Designing a minibinder against the response regulator Rcp1

The target is Rcp1, a bacterial response regulator, and the sequence used here may represent one domain of it. The binding site spans helices and adjoining loops, where nonpolar side chains lie among acidic and other polar ones.

Target sequence: MTMRQQTILMVEDDPCDRKLALRAFEKANLKSPIQVVADGIQAMHYLTGEASYNDRAIYPLPAVILMDINTPLMNGFEFLEWLRAQPKLSRLPVVVFSSSEHPSDVNRAYELGANSFILKPLGTEKLIATFQAFISYWLEFNVTPSLETD

The starting binder has 91 residues: MRMRVYELMRRLSLALYKKYGDQESATKAFKKVKKGNMHSSAAEAAAAEGNIQRMIEQEDDPEVKSILRELREAVRELREALEREEAAAAQ

Folding the sequences together gives this model.
Amino acid sequence: MTMRQQTILMVEDDPCDRKLALRAFEKANLKSPIQVVADGIQAMHYLTGEASYNDRAIYPLPAVILMDINTPLMNGFEFLEWLRAQPKLSRLPVVVFSSSEHPSDVNRAYELGANSFILKPLGTEKLIATFQAFISYWLEFNVTPSLETD
Amino acid sequence: MRMRVYELMRRLSLALYKKYGDQESATKAFKKVKKGNMHSSAAEAAAAEGNIQRMIEQEDDPEVKSILRELREAVRELREALEREEAAAAQ
């Protein structure tokens, strides 16, 4: 059993959205660590253990990635395509968290290997409820894959 | 072709982190490369090519400069592919 089963990696560039999400996770009774990176490039460094993320005791591999599609530098589609091509990381669950549910975006996310697509809700109460469901499924019911080389 | 671009973007970001010693400075420098969505259209890829070329001309770090040159070539190949797709769709 590794620490990755419990850690959420959230990819979100907007400081206000980060604060709202962290507060909503707190109100949803998140007991697990949550790590935040600003974009797909930082997410790549986190997951490969590069730059400032080289200590897995501090920056454990996540049980699930919560990914905003619209991030600078490398958007969520580009990151997802990269991730699924990585032999040691390709099993990581990715939940897309988007303000738009345009059918082409939903289809593209699933074609690139997203495990779930969640529309960002309007309003704090709905955000808390969304994160309660997210925690329950991804951290309590979901069985996380092994990332070690088999 | 897009995977080569992604890998070069990762290498560039890491090289900039090593050059400047901190994430914020590296990110600021890297933002000059990714203006707009260069993977969506030939025009956006062409704009990214131009930005990368200007960075090559101003860059004094040999490692960063070498990666920028590789990235410009990868983005050029992507732009050419997008141009062919857009021309075919316009028929």
């Amino acid at each position: 059993m590794t620490m990755r089963q419990q850690t959420i990696l959230m990819v979100e560039d907007d400081p206000c959205d980060r604060k709202l999400a962290l507060r909503a996770f707190e109100k949803a009774n998140l007991k697990s660590p949550i790590q935040v990176v600003a974009d797909g490039i930082q997410a790549m460094h986190y997951l490969t253990g590069e730059a400032s993320y080289n200590d897995r005791a501090i920056y454990p591999l996540p049980a699930v990635i919560l990914m905003d599609i619209n991030t600078p530098l490398m958007n969520g589609f580009e990151f997802l395509e990269w991730l699924r091509a990585q032999p040691k990381l390709s099993r990581l669950p990715v939940v897309v968290f988007s303000s738009s549910e345009h059918p082409s975006d939903v289809n593209r996310a699933y074609e690139l290997g997203a495990n779930s697509f969640i529309l960002k809700p309007l309003g704090t109460e709905k955000l808390i409820a969304t994160f309660q469901a997210f925690i329950s499924y991804w951290l309590e019911f979901n069985v996380t894959p092994s990332l070690e080389t088999d | 072709m897009r995977m080569r671009v992604y890998e070069l973007m990762r290498r560039l970001s890491l090289a900039l982190y090593k050059k400047y010693g901190d994430q914020e400075s590296a990110t600021k420098a890297f933002k000059k490369v990714k203006k707009g969505n260069m993977h969506s259209s030939a025009a956006e890829a062409a704009a990214a090519e131009g930005n990368i070329q200007r960075m090559i001309e101003q860059e004094d770090d040999p490692e960063v400069k070498s990666i920028l040159r590789e990235l410009r070539e990868a983005v050029r190949e992507l732009r050419e592919a997008l141009e062919r797709e857009e021309a075919a769709a316009a028929q």

On the target, I41, M44, L73, M74 and W82 offer nonpolar surface, E50, E78 and E81 carry negative charge, and H45 and Q86 can form hydrogen bonds. The binder meets this site with its first helix, its second helix and the loop that follows. Every structure and outcome described here is a computed prediction, and none comes from measurement. Each round makes changes to the parent, meaning the best design so far.

What happens when the binder takes Y6->R in its first helix and T27->W in its second? The pair is computed to be strongly unfavorable, and the parent stays. Binder Y6 lies against target M74, E78, E81 and W82 and hydrogen-bonds to E81, while binder T27 only grazes target Q42 and L73. The variant cannot be placed reliably on the target. Arginine may be a poor substitute for a ring on this partly nonpolar patch, or tryptophan may be too bulky, but the two effects cannot be separated.

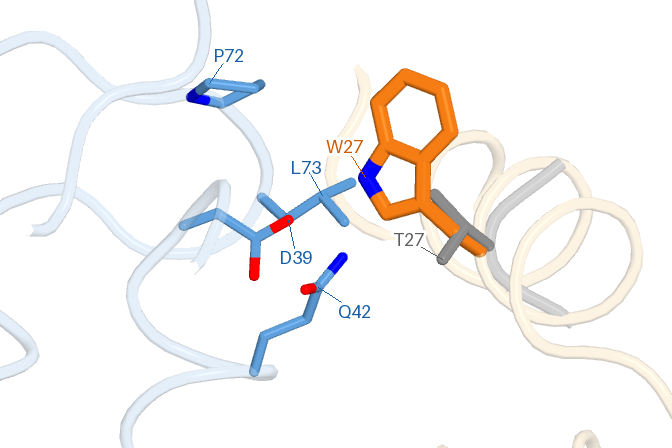
Binder T27->W, laid onto the parent's pose near target Q42, P72 and L73, with the old side chain gray, the new one orange and target residues blue. The close-ups each come from a single predicted structure, whose polar contacts are dashed; a bond that most other predictions lack is treated as absent in the text.

How does the binder fare with R10->D in the first helix and F30->V in the second? It underperforms in silico by a wide margin, so neither change is kept. In the parent, R10 rests on target M44 and E50 and forms a salt bridge with E50, and binder F30 covers target I41 and L73. No dependable complex emerges for the variant. Aspartate would bring a negative charge toward a glutamate, and valine has less reach than phenylalanine, so either could contribute.

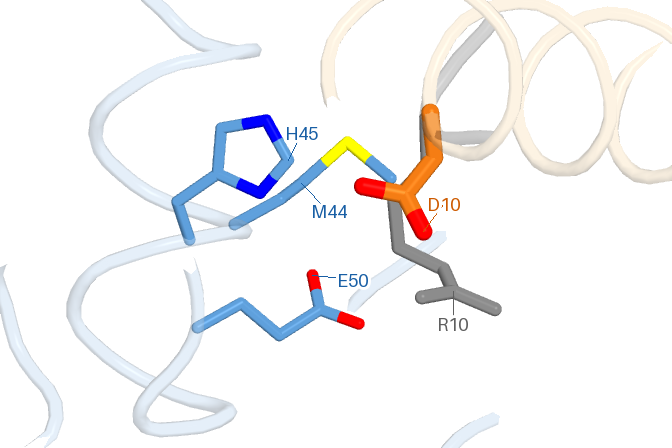
Binder R10->D, overlaid on the parent's pose beside target M44, H45 and E50.

What does S13->T do in the binder's first helix? Predicted binding is about the same, and the parent keeps its serine. Threonine preserves the hydrogen bond to target H45 and, with its extra methyl group, also meets target I41. A backbone hydrogen bond appears between binder R10 and target H45, but these additions bring no clear advantage.

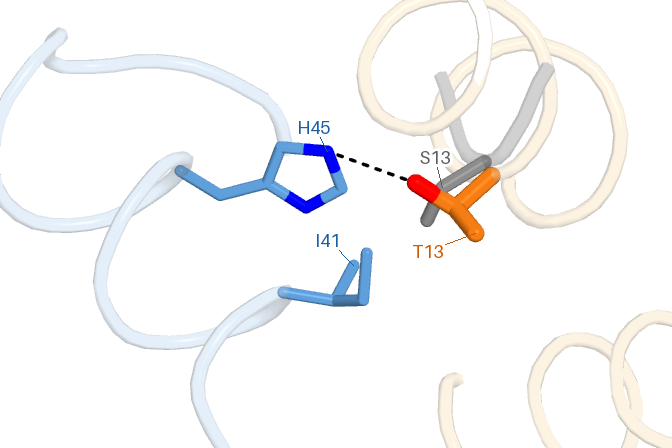
Binder S13->T with target I41 and H45.

How does the binder respond to Y6->L alone? The modelled interaction holds roughly steady, and the change is not carried forward. Leucine touches the same target residues as tyrosine, M74, E78, E81 and W82, without the hydrogen bond to E81. Elsewhere, binder E7 gains a hydrogen bond to target Q86, and binder H39 loses its bond to target E78. An aromatic ring seems dispensable here if a sizeable nonpolar side chain covers the patch.

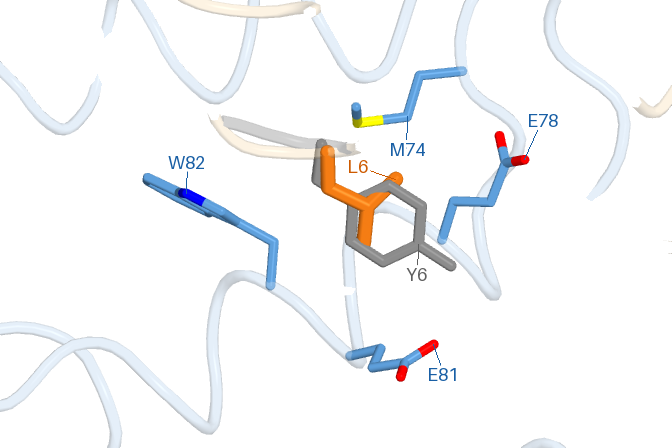
Binder Y6->L among target M74, E78, E81 and W82.

And what of Y6->F at the same binder position? This is computed to be essentially neutral, so tyrosine remains. Phenylalanine keeps the ring and its neighbors on the target but lacks the hydroxyl that bonds to target E81. Together with the leucine result, this suggests that covering the surface matters more than that hydrogen bond.

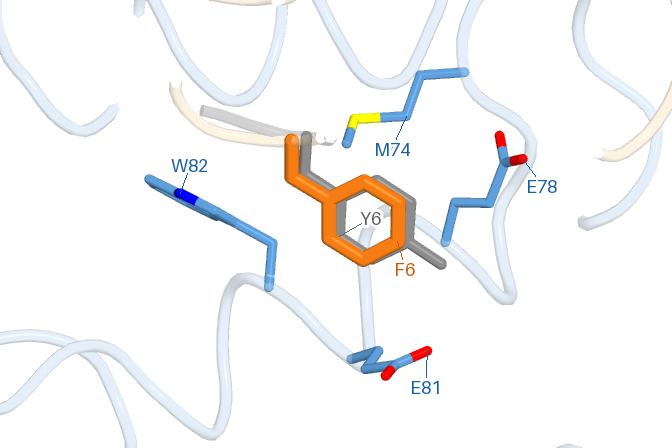
Binder Y6->F alongside target M74, E78, E81 and W82.

What follows from K34->W and N37->R, both in the binder's loop? The pair is predicted to boost binding, and this design becomes the parent. Like the lysine, W34 leans on target L73 and hydrogen-bonds to its backbone, but the salt bridge to target E78 is gone, as is the bond from binder H39 to that glutamate. Binder R37 only brushes target N75 and E78, as the asparagine did. The contacts do not explain the gain, and neither change can be credited alone.

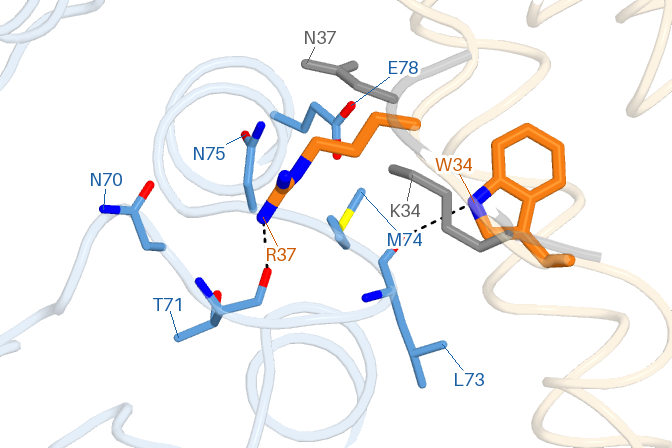
Binder K34->W and N37->R near target L73, M74, N75 and E78.

Where do M9->V and R10->P, neighbors in the binder's first helix, lead? The variant is far less likely to bind, by the model, and both changes are dropped. The parent sets M9 against target I41 and uses R10 to reach target M44 and pair with E50, whereas the variant has no trustworthy placement. Proline removes the positive charge and tends to disrupt helices, and valine is shorter than methionine and less suited to a helix. Any of these could be responsible.

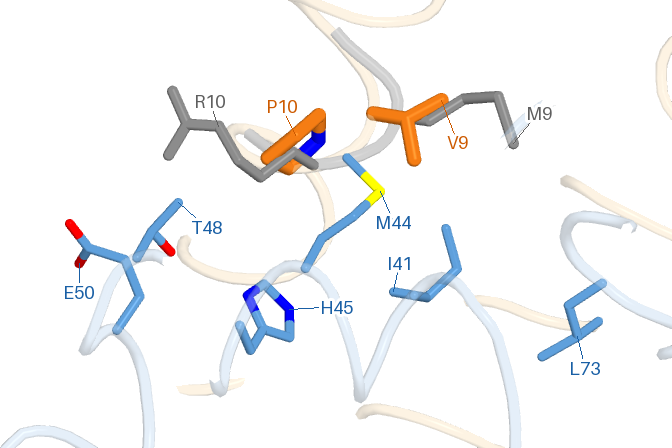
Binder M9->V and R10->P with target I41, M44, H45 and E50.

What is the effect of L14->N, further along the binder's first helix? The modelled interaction gets weaker, and the parent is unchanged. Leucine sits against target E50 and A51. Asparagine stays against E50 but trades the nonpolar contact with A51 for a hydrogen bond to its backbone. An amide must give up water to make such a bond, so in this parent the trade may not repay its cost.

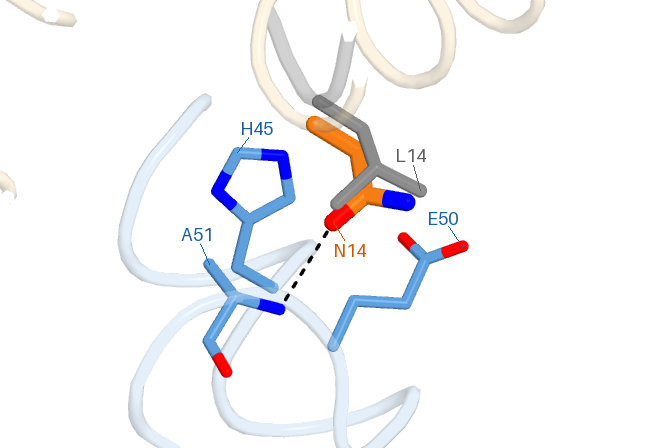
Binder L14->N beside target H45, E50 and A51.

How does E7->Y in the binder's first helix turn out? It is predicted to diminish binding, so glutamate stays. In the current parent, E7 hydrogen-bonds to target W82 and Q86, while tyrosine finds no lasting partner. Binder R2 and L14 gain contact with target E81 and H45 respectively, and binder Y17 loses contact with target S52. A likely reading is that the carboxylate suits the hydrogen-bond donors of tryptophan and glutamine in a way the bulky ring cannot.

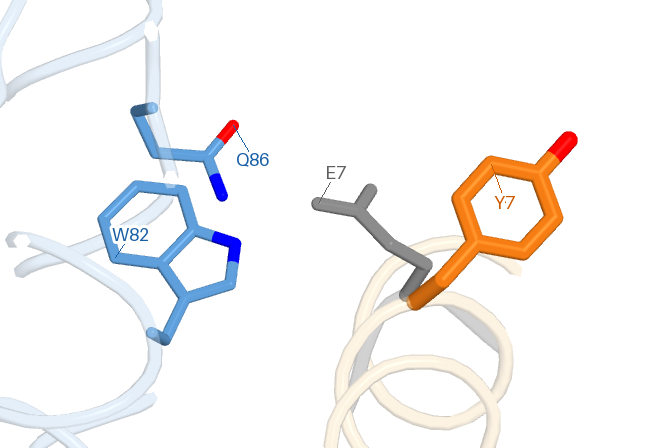
Binder E7->Y with target W82 and Q86.

What comes of combining L14->N with H39->P in the binder's loop? This design outperforms the parent in silico, and both changes carry forward. Binder N14 again touches target E50 and bonds to the backbone of A51. Binder H39 was only just reaching target E78, and proline makes no persistent contact. Binder R2 gains a salt bridge to target E81, and binder R10 a backbone hydrogen bond with target H45. Meanwhile binder S13 loses its hold on target H45, and binder W34 no longer rests on target L73.

Since L14->N alone was unfavorable in the same parent, the proline makes the difference in this pairing. It may restrict the loop and shift how the binder sits. Whether asparagine itself helps once proline is present is untested.

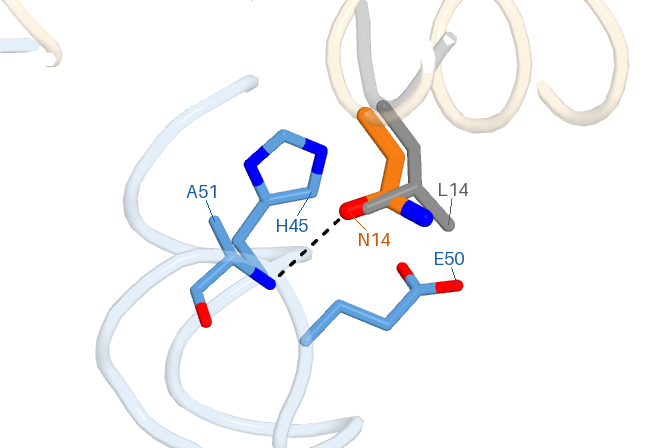
Binder L14->N in the paired variant, with target H45, E50 and A51.

What does the model make of Y6->T together with Q23->A in the binder's second helix? Predicted binding falls sharply, and the parent stands. Threonine touches target M44, M74 and W82 but gives up E78 and E81, and alanine loses the glutamine's contact with target Q42. The links just gained by binder R2 and R10 disappear, although binder M9 now reaches target M74 and binder S13 regains target H45. Threonine may be too small and polar for a patch that tyrosine, phenylalanine and leucine all cover, but Q23->A could share the blame.

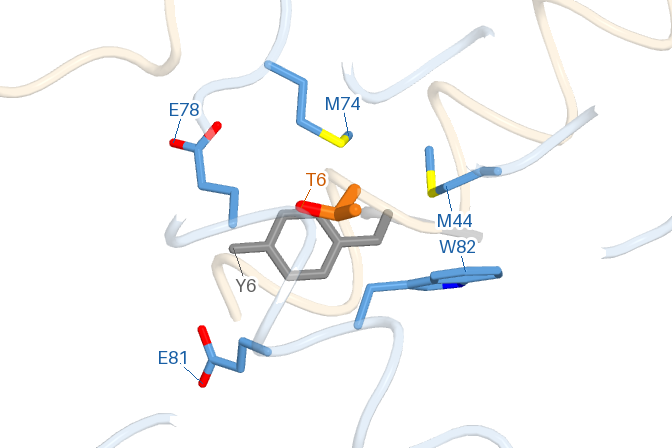
Binder Y6->T among target M44, M74, E78, E81 and W82.

What happens with S13->G in the binder's first helix? The change is computed to be favorable and joins the parent. By this stage the serine only skims target I41 and H45, and glycine keeps just a faint contact with H45. Next door, binder N14 gains a backbone hydrogen bond with target H45. Glycine usually costs a helix some stability, but removing the side chain may let this stretch settle against the histidine. The larger threonine was neutral in an earlier parent, so the benefit may depend on the intervening changes.

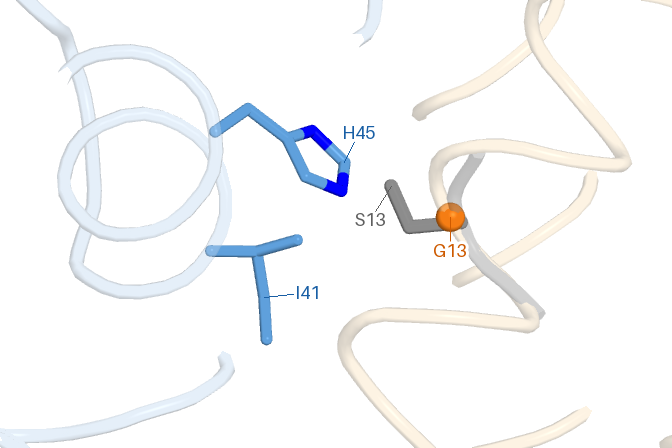
Binder S13->G near target I41 and H45.

How do F30->I in the binder's second helix and R37->A in its loop play out? The variant is less likely to bind, by the model, and is set aside. Phenylalanine lies firmly against target I41 and L73, which isoleucine hardly reaches. Binder R37 rests on target N75 in this parent, while alanine has only glancing contact with target L73, N75 and E78. Both changes shrink a side chain and loosen its fit, which plausibly explains the loss without showing which matters more.

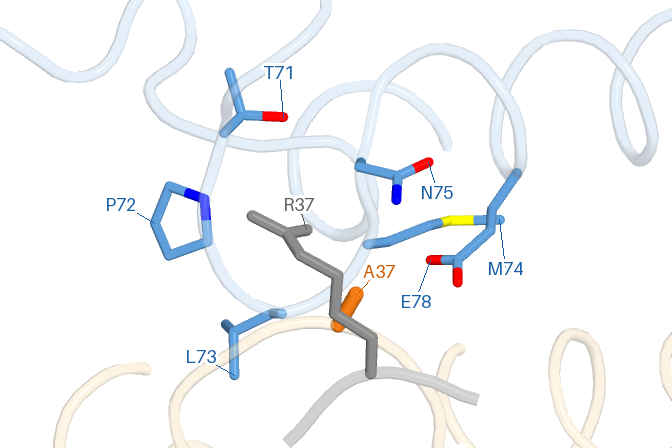
Binder R37->A beside target L73, M74, N75 and E78.

What about Y17->R in the binder's first helix with Q23->F in its second? The modelled interaction gets much weaker, so the parent is retained. Binder Y17 lies over target A51 and S52, and binder Q23 meets target Q42. The variant's position on the target is too uncertain to read contacts from. Arginine may fit the target loop less well than a flat ring does, or phenylalanine may crowd a polar neighbor.

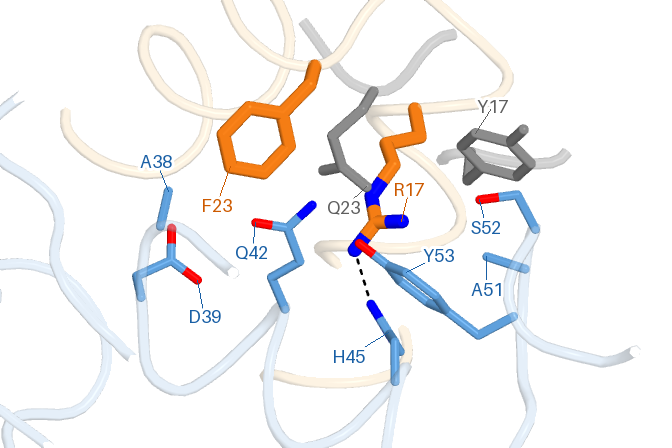
Binder Y17->R and Q23->F with target Q42, H45, A51 and S52.

What results from E7->M and M9->L in the binder's first helix? Together they are predicted to diminish binding greatly, and neither is adopted. No convincing bound arrangement is found. Methionine cannot reproduce the glutamate's hydrogen bonds to target W82 and Q86, which fits the earlier result for E7->Y. Branched leucine may also fit target I41 less well than the flexible M9 does.

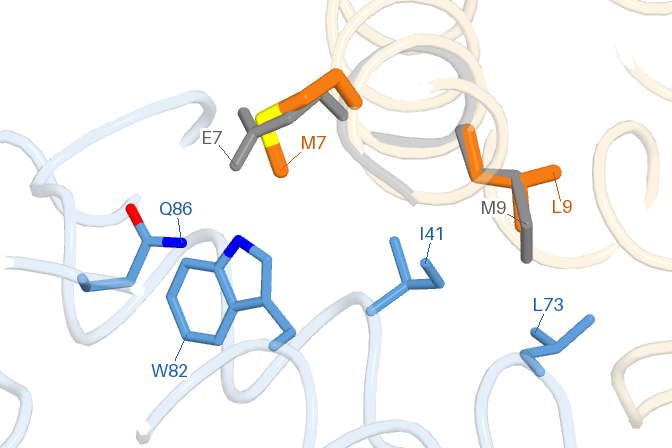
Binder E7->M and M9->L near target I41, L73, W82 and Q86.

The best design overall comes from the S13->G round. It carries K34->W, N37->R, L14->N, H39->P and S13->G, far outperforms the starting binder in silico, and has a confidently predicted interface.

Its sequence is: MRMRVYELMRRLGNALYKKYGDQESATKAFKKVWKGRMPSSAAEAAAAEGNIQRMIEQEDDPEVKSILRELREAVRELREALEREEAAAAQ

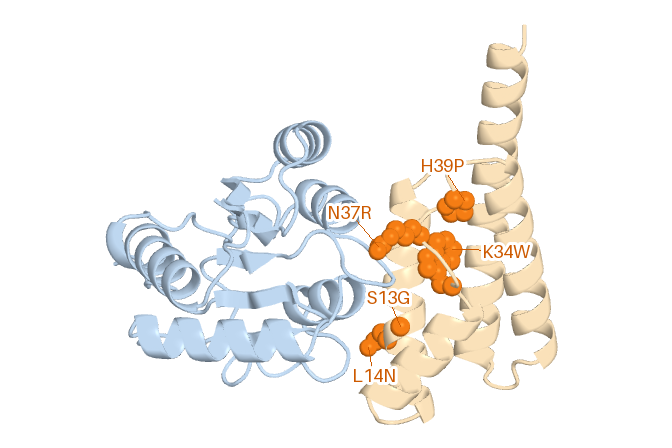
The whole final complex, with the target pale blue, the binder pale orange and the side chains that differ from the start as orange spheres.

The predictions favor a binder whose first helix carries most of the interface. Binder position 6 calls for a sizeable, largely nonpolar side chain over target M74, E78, E81 and W82, with tyrosine, phenylalanine and leucine serving about equally. Position 7 favors glutamate, which accepts hydrogen bonds from target W82 and Q86. The best design also pairs binder R2 and R10 with target E81 and E50, and sets binder M3 on target W82 and A85, binder M9 on target I41, and binder Y17 on target A51 and S52. From the binder's second helix, Q23 meets target Q42 and F30 spans target I41 and L73. None of these supporting residues was tested alone.

Near target H45, the model prefers glycine to serine at binder position 13 once N14 and P39 are present, and N14 is favored only in the company of P39. In the binder's loop, W34 and R37 are favored as a pair. The predictions argue against tyrosine at binder position 7. With the caution that paired changes require, they also argue against methionine there, arginine or threonine at 6, aspartate or proline at 10, smaller side chains at 30 and 37, and the replacements tried at 9, 17, 23 and 27.